The starting design is a nanobody set against a largely helical face of an HTH araC/xylS-type domain-containing protein from Mycolicibacterium. Every structure and binding outcome here is computed, not measured.

Target: MNSLLHLQPSNYHGDFVRPSERATLRVVRDAIEYIDAHLAEPLTMKTIANNIHMSIRSIQQGFRTQLGVTPIAYVRERRLVRVHDELADALPSDGAKVTAIATRWGFAHLGSFAAEYRKRWGESPSETLRR

Starting nanobody: QVQLQESGGGLVQPGGSLRLSCAASGTNGHIPGLGWYRQAPGKERELVASITVGGETKYAESVEGRFTISRDNVKNTLYLQMNSLKPEDTAMYYCRDRIFDSWGQGTQVTVSS

This is the structural model for those sequences.
Amino acid sequence: MNSLLHLQPSNYHGDFVRPSERATLRVVRDAIEYIDAHLAEPLTMKTIANNIHMSIRSIQQGFRTQLGVTPIAYVRERRLVRVHDELADALPSDGAKVTAIATRWGFAHLGSFAAEYRKRWGESPSETLRR
Amino acid sequence: QVQLQESGGGLVQPGGSLRLSCAASGTNGHIPGLGWYRQAPGKERELVASITVGGETKYAESVEGRFTISRDNVKNTLYLQMNSLKPEDTAMYYCRDRIFDSWGQGTQVTVSS
């Protein structure tokens, strides 16, 4: 038994998440939802911040503390997953090309994309496509 | 939205090992805030281990050096390798997405001779 049960000024609801931490989680959640819904579009800190009505600073701080990455690094990771899923789902009749898919998802430097893809998935984008 | 399913629990002798798995579905390959939590009889749930999108890991002091959290990004699966198990590790183990506050149903780990 601890003294919090007897005093109850700030934790009487049994929820140990502080109001500031709850607000930070909401900022991160809103940013993630916006990013995931708009991954195929240009995304900058300004567009994200403006559309969820939060400051750039609060979004950056929330991502650092809650996810351990910057918001832009998060966007890049999510786009890498979308490329993988599209390559894995491609049908032989689609005529899909790695370069077209990667470019559509915003990867301008295809050499670094391919290296990052292999690090993430353990195979090249072309190997995923041919499976 | 996110569905989490734990597996790999069971009965094991002290000093033994188990590997827990948490399969996530409904995320389109996204698992931003996953971690392992546990609740022993008569105690509150506590964080055991977490891993961020950036790969940063955190461990409860009581399990550091014995447990290893990892993720398989292809299978969208979170793992907890538990070595050198002790009777005090006996608990229901839960997978959780902290960002969206989603919990699995839990898997029981019992360490007893």

Numbering runs sequentially along each chain, and target residues are marked as such. In CDR1, H30 rests on target Y74 and R78, and P32 on target I32. CDR2 lies against target L67 and V69, and framework V74 meets target W121. In CDR3, R98 hydrogen-bonds to target Q66, while I99 and F100 cover target V28, R29, I32, E33 and L67. Each design is compared with its parent, the best so far.

What do G29R and H30I do, when G29 only grazes target R78 and V81, and H30 rests on target Y74 and R78?

Result: The design ranks better and becomes the parent. Binder R29 lies against target R78 and forms a salt bridge with target D36, while I30 meets target E77. The charge pair may help, though the changes are not tested separately.

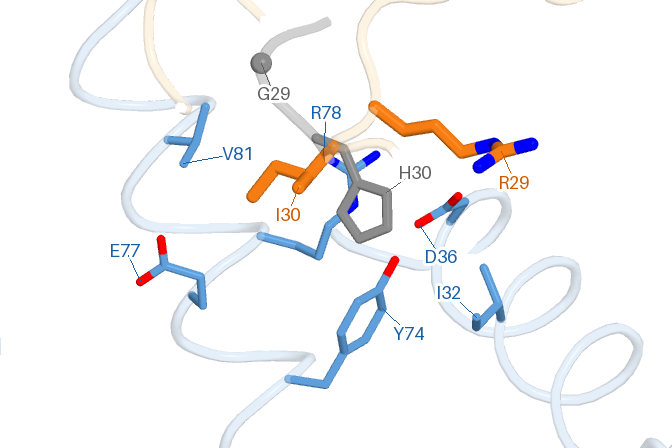
H30I and G29R near target D36, Y74, E77 and R78, with old side chains gray, new ones orange and target residues blue. Each close-up shows one of several predicted models, with close polar atoms joined by dashes; the discussion ignores those that don't recur across predictions.

P32 contacts target I32, R96 pairs with target D15, and I99 touches target V28, R29 and L67. How do P32A, R96Y and I99Y fare?

Result: They are predicted to weaken binding greatly, and no reliable pose emerges. Losing a charge pair or crowding the site around I99 could be responsible.

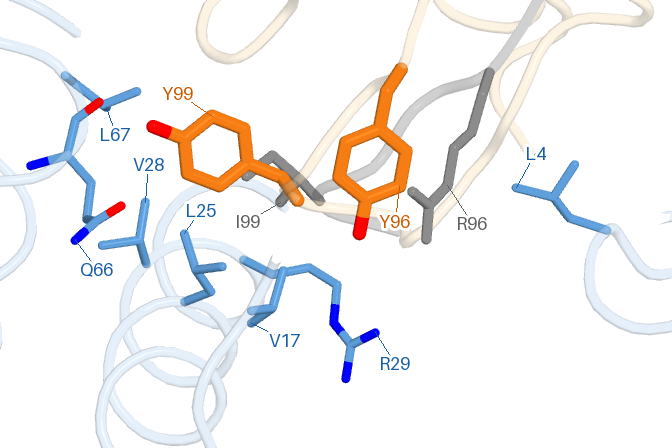
I99Y and R96Y near target V17, V28, R29 and L67.

What about V53P, I99V and F100L? V53 brushes target L67 and E77, I99 sits on target V28, R29 and L67, and F100 covers target R29, I32 and E33.

Result: This design ranks far worse, with no dependable placement. Both CDR3 side chains shrink, and proline removes a backbone hydrogen-bond donor from CDR2; either might matter.

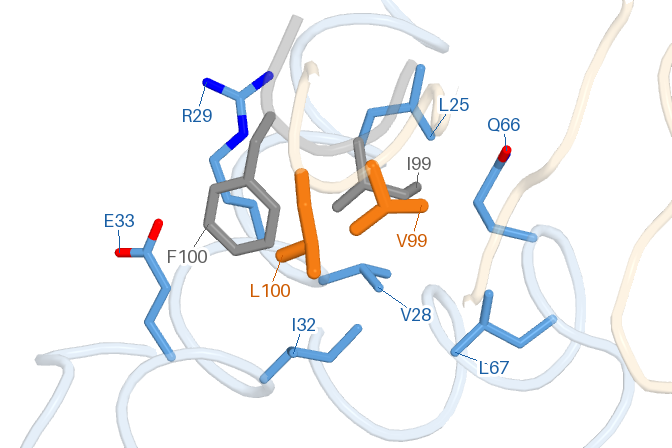
I99V and F100L near target V28, R29, I32 and L67.

T52 hydrogen-bonds to the backbone of target L67, and I99 touches that residue's other neighbor in the interface, target R29, as well as L67 itself. What follows from T52E and I99L?

Result: Predicted binding is much weaker and the pose uncertain. Glutamate cannot donate threonine's hydrogen bond, and leucine branches differently from isoleucine, so both are suspects.

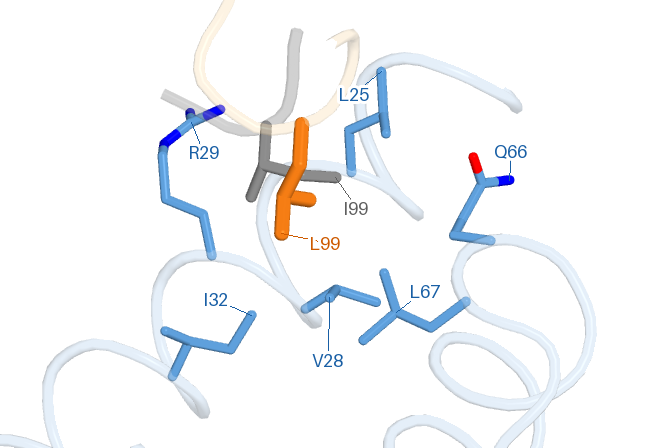
I99L near target V28, R29, I32 and L67.

How do G54N, R96F and F100Y compare with the parent, where G54 skims target L67 and V69, R96 pairs with target D15, and F100 covers target R29, I32 and E33?

Result: The design ranks worse, and the nanobody shifts. N54 meets target E77, and F96 just reaches target F16 and V17. Y100 hydrogen-bonds to target E33 but leaves target I32. The lost salt bridge and T52's lost hold on target L67 probably outweigh the gains.

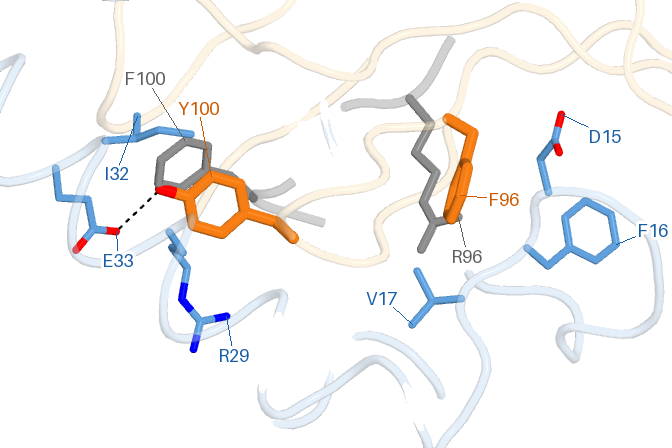
F100Y and R96F near target D15, F16, I32 and E33.

T52 bonds to target L67, and F100 lies across target R29, I32 and E33. What is the effect of T52S with F100I?

Result: Binding is predicted to weaken sharply, with no trustworthy pose. Serine keeps the hydroxyl, so the missing methyl or aromatic ring is a likelier cause.

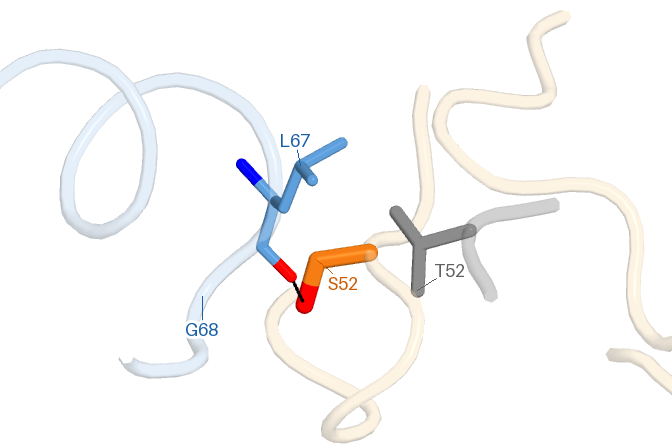
T52S near target L67 and G68.

What happens with V53E and I99T, given that V53 lightly touches target L67 and E77, and I99 rests on target V28, R29 and L67?

Result: The pair ranks far worse and yields no clear pose. Glutamate may be repelled by target E77, and threonine brings a hydroxyl to a mostly nonpolar spot.

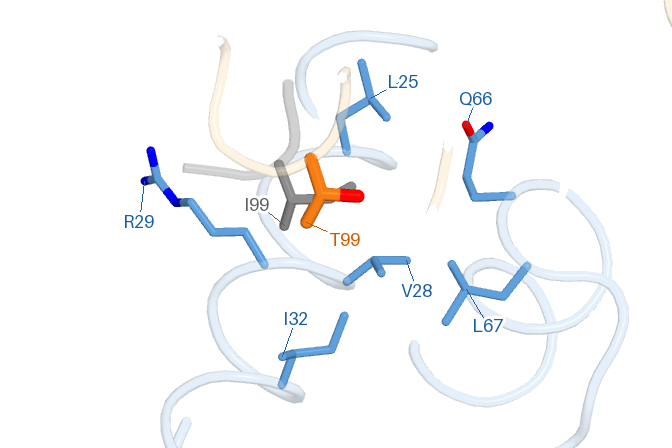
I99T near target V28, R29, I32 and L67.

N28 has only glancing contact with target R78 and R82, while F100 covers target R29, I32 and E33. How do N28F and F100P rank?

Result: Far worse, and the pose is unresolved. Proline removes the aromatic face and constrains the backbone, which could explain this, although N28F may contribute.

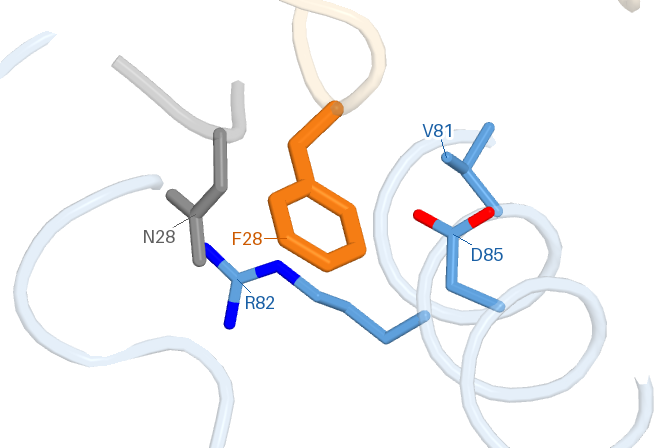
N28F near target V81, R82 and D85.

G33 has no lasting target contact, and V53 brushes target L67 and E77. What do G33N and V53L bring?

Result: They are predicted to strengthen binding greatly, and both carry forward. N33 hydrogen-bonds to the backbone of target Q66. L53 rests on target V69 and makes a backbone-to-backbone bond with target L67. Binder R29 loses its salt bridge and R98 its bond to target Q66, so a firmer grip on this helix end and the following loop seems to more than compensate.

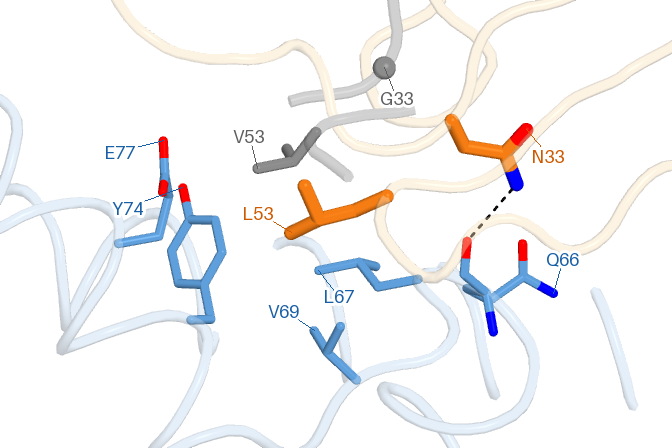
V53L and G33N near target Q66, L67 and V69.

N28 now hydrogen-bonds to target D85 and R120 and leans on target W121, while R98 grazes target L25. What comes of N28G and R98I?

Result: The design ranks worse and its pose moves. G28 only skims target R78, and I98 finds no steady partner. Binder R29, I30 and L53 also lose contacts, so the rearrangement may be the cost; neither change can be singled out.

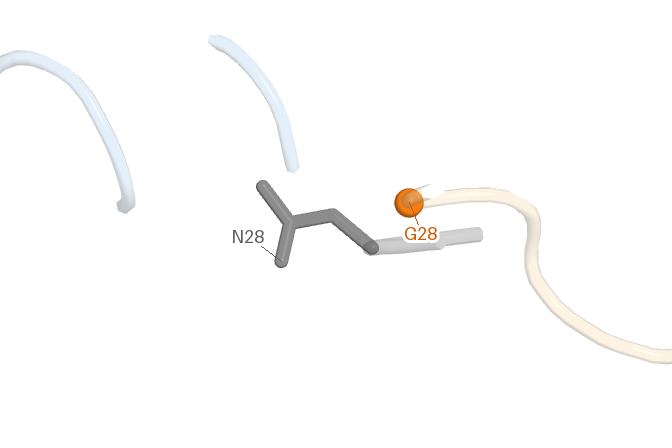
N28G, with the old binder laid onto the new pose and no target residue close enough to draw.

I30 touches target E77 and R120, R98 grazes target L25, and D101 grazes target R29. What do I30L, R98Y and D101Q do?

Result: Predicted binding is about the same, so the parent stays. In a shifted pose, L30 keeps target E77, Y98 meets target V17 and L25 and bonds to target E21, and Q101 makes only faint contacts. Binder R29 pairs with target D85 as N28 loses its hydrogen bonds. Gains and losses appear to cancel.

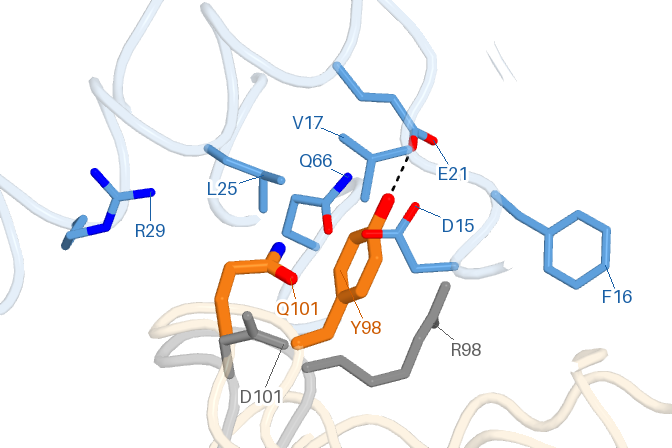
R98Y and D101Q near target V17, E21, L25 and R29.

How do G54E, I99V and F100L fare? G54 bonds backbone-to-backbone with target L67, I99 touches target V28, R29 and L67, and F100 covers target R29, I32 and E33.

Result: They rank far worse, without a reliable pose. The same CDR3 pair accompanied a large drop earlier, suggesting that this patch needs the larger side chains.

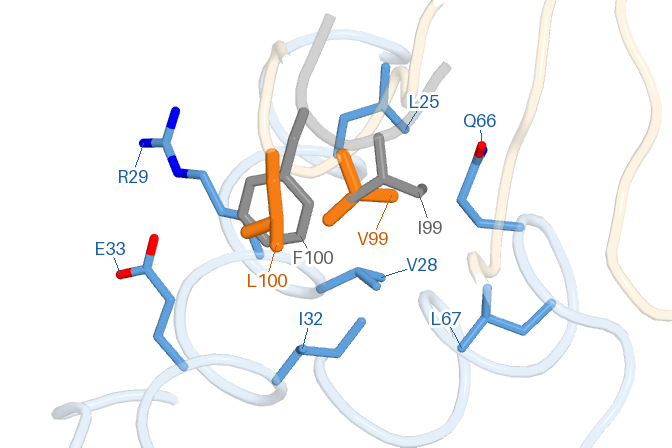
I99V and F100L near target V28, R29, I32 and L67.

What about just G54N and I99V, at two positions that both contact target L67?

Result: Predicted binding weakens greatly. N54 keeps the backbone bond and adds a hydrogen bond to target G68. V99 holds target V28 and R29 but no longer reaches target L67. That gap may be costly, though asparagine could also strain a turn suited to glycine.

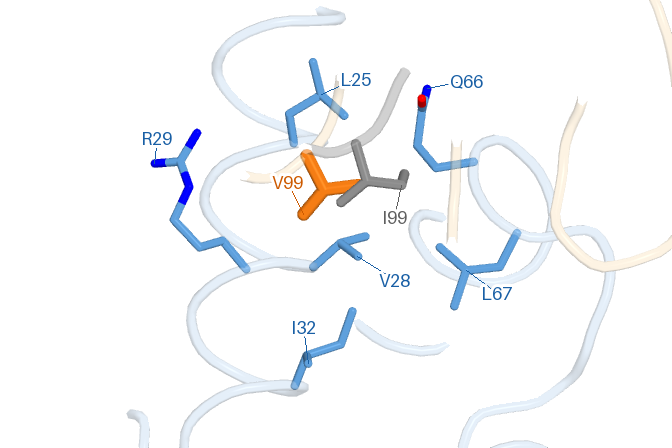
I99V near target V28, R29 and L67.

N33 bonds to target Q66, while G54 and I99 both contact target L67. What follows from N33F, G54Q and I99G?

Result: The design ranks far worse, and its placement is unclear. Phenylalanine cannot make asparagine's hydrogen bond, and glycine leaves nothing to fill the nonpolar site; both plausibly hurt.

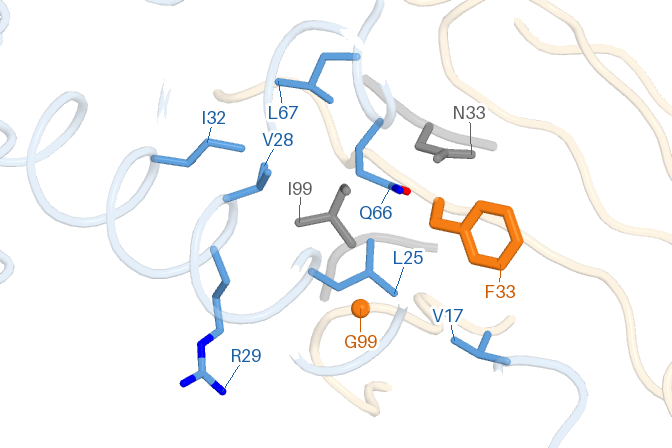
I99G and N33F near target V28, R29, Q66 and L67.

What is the effect of N33D and F100Y, where N33 bonds to the backbone of target Q66 and F100 covers target R29, I32 and E33?

Result: Binding is predicted to weaken substantially. D33 merely brushes target Q66, probably because aspartate cannot donate a hydrogen bond to a backbone carbonyl. Y100 keeps only target R29, again leaving target I32.

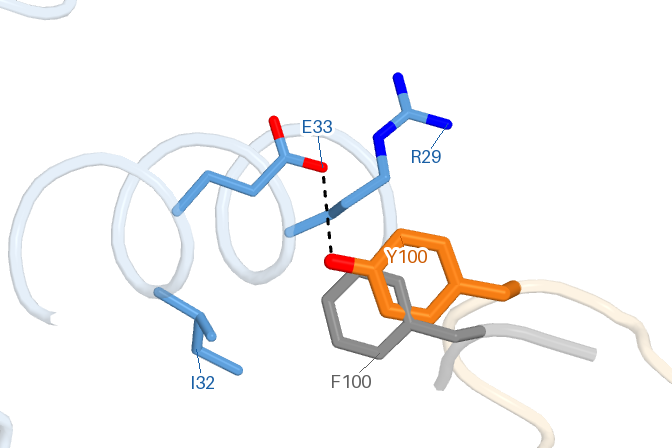
F100Y near target R29, I32 and E33.

N28 contacts target D85, R120 and W121, P32 rests on target L67, and F100 covers target R29, I32 and E33. How do N28G, P32L and F100W compare?

Result: This design ranks better and becomes the parent. L32 spans target L67 and Y74, and W100 keeps all of phenylalanine's partners. G28 only grazes target R78, but binder R29 takes over target D85 and R120. Since N28G also appeared in a design that ranked worse, the larger hydrophobic side chains are the likelier source of the gain.

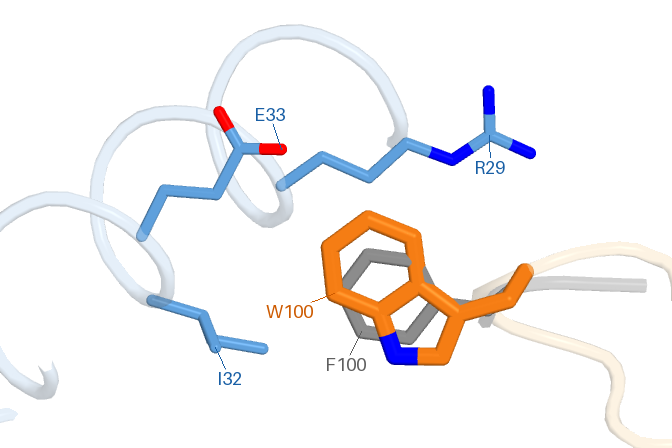
F100W near target R29, I32 and E33.

L32 lies on target L67 and Y74, and W100 on target R29, I32 and E33. What do L32N and W100Y do?

Result: They rank far worse. N32 scarcely reaches target L67 and Y74, and Y100 again holds only target R29. Both add polarity where nonpolar packing seems preferred.

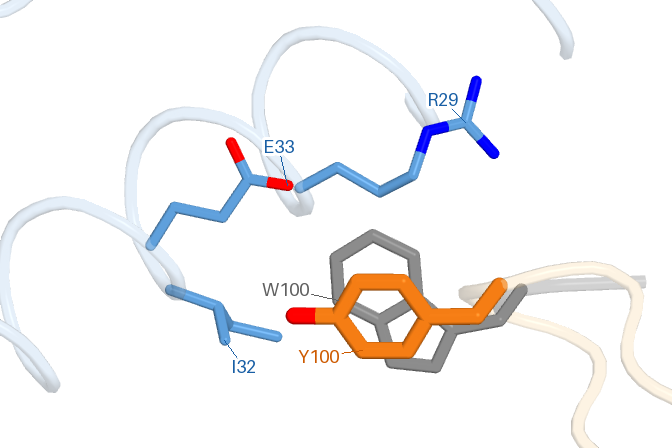
W100Y near target R29, I32 and E33.

The best design overall carries N28G, G29R, H30I, P32L, G33N, V53L and F100W. It ranks far better than the start, with a confidently predicted interface.

Final nanobody: QVQLQESGGGLVQPGGSLRLSCAASGTGRIILNLGWYRQAPGKERELVASITLGGETKYAESVEGRFTISRDNVKNTLYLQMNSLKPEDTAMYYCRDRIWDSWGQGTQVTVSS

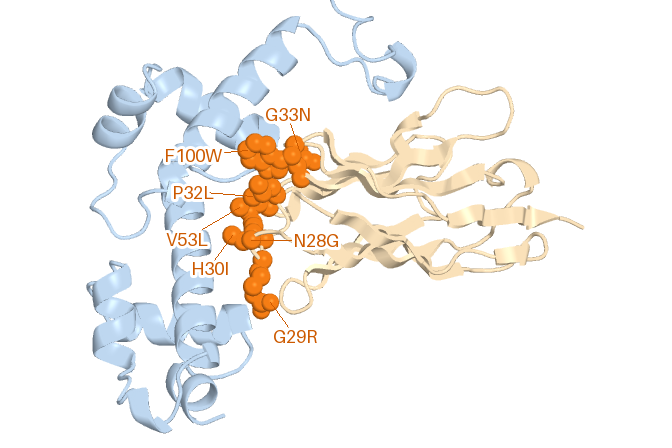
The final complex, with the target pale blue, the binder pale orange and side chains that differ from the start as orange spheres.

The predictions favor a binder that surrounds target L67 with nonpolar side chains and hydrogen-bonds to the backbone there. L32, L53 and I99 supply the packing, N33 bonds to target Q66, and T52, L53 and G54 bond to target L67. Position 100 suits phenylalanine or tryptophan lying across target R29, I32 and E33. At the other edge, binder R29 pairs with target D85, I30 covers target E77, R78 and V81, and framework N73 and V74 meet target R120 and W121.

The predictions disfavor replacing I99, T52 or G54, putting tyrosine or a smaller residue at 100, making position 32 polar, and removing the hydrogen-bond donor at 33. Each was tried only alongside other changes, so the repeated patterns at 99 and 100 are the firmest guide.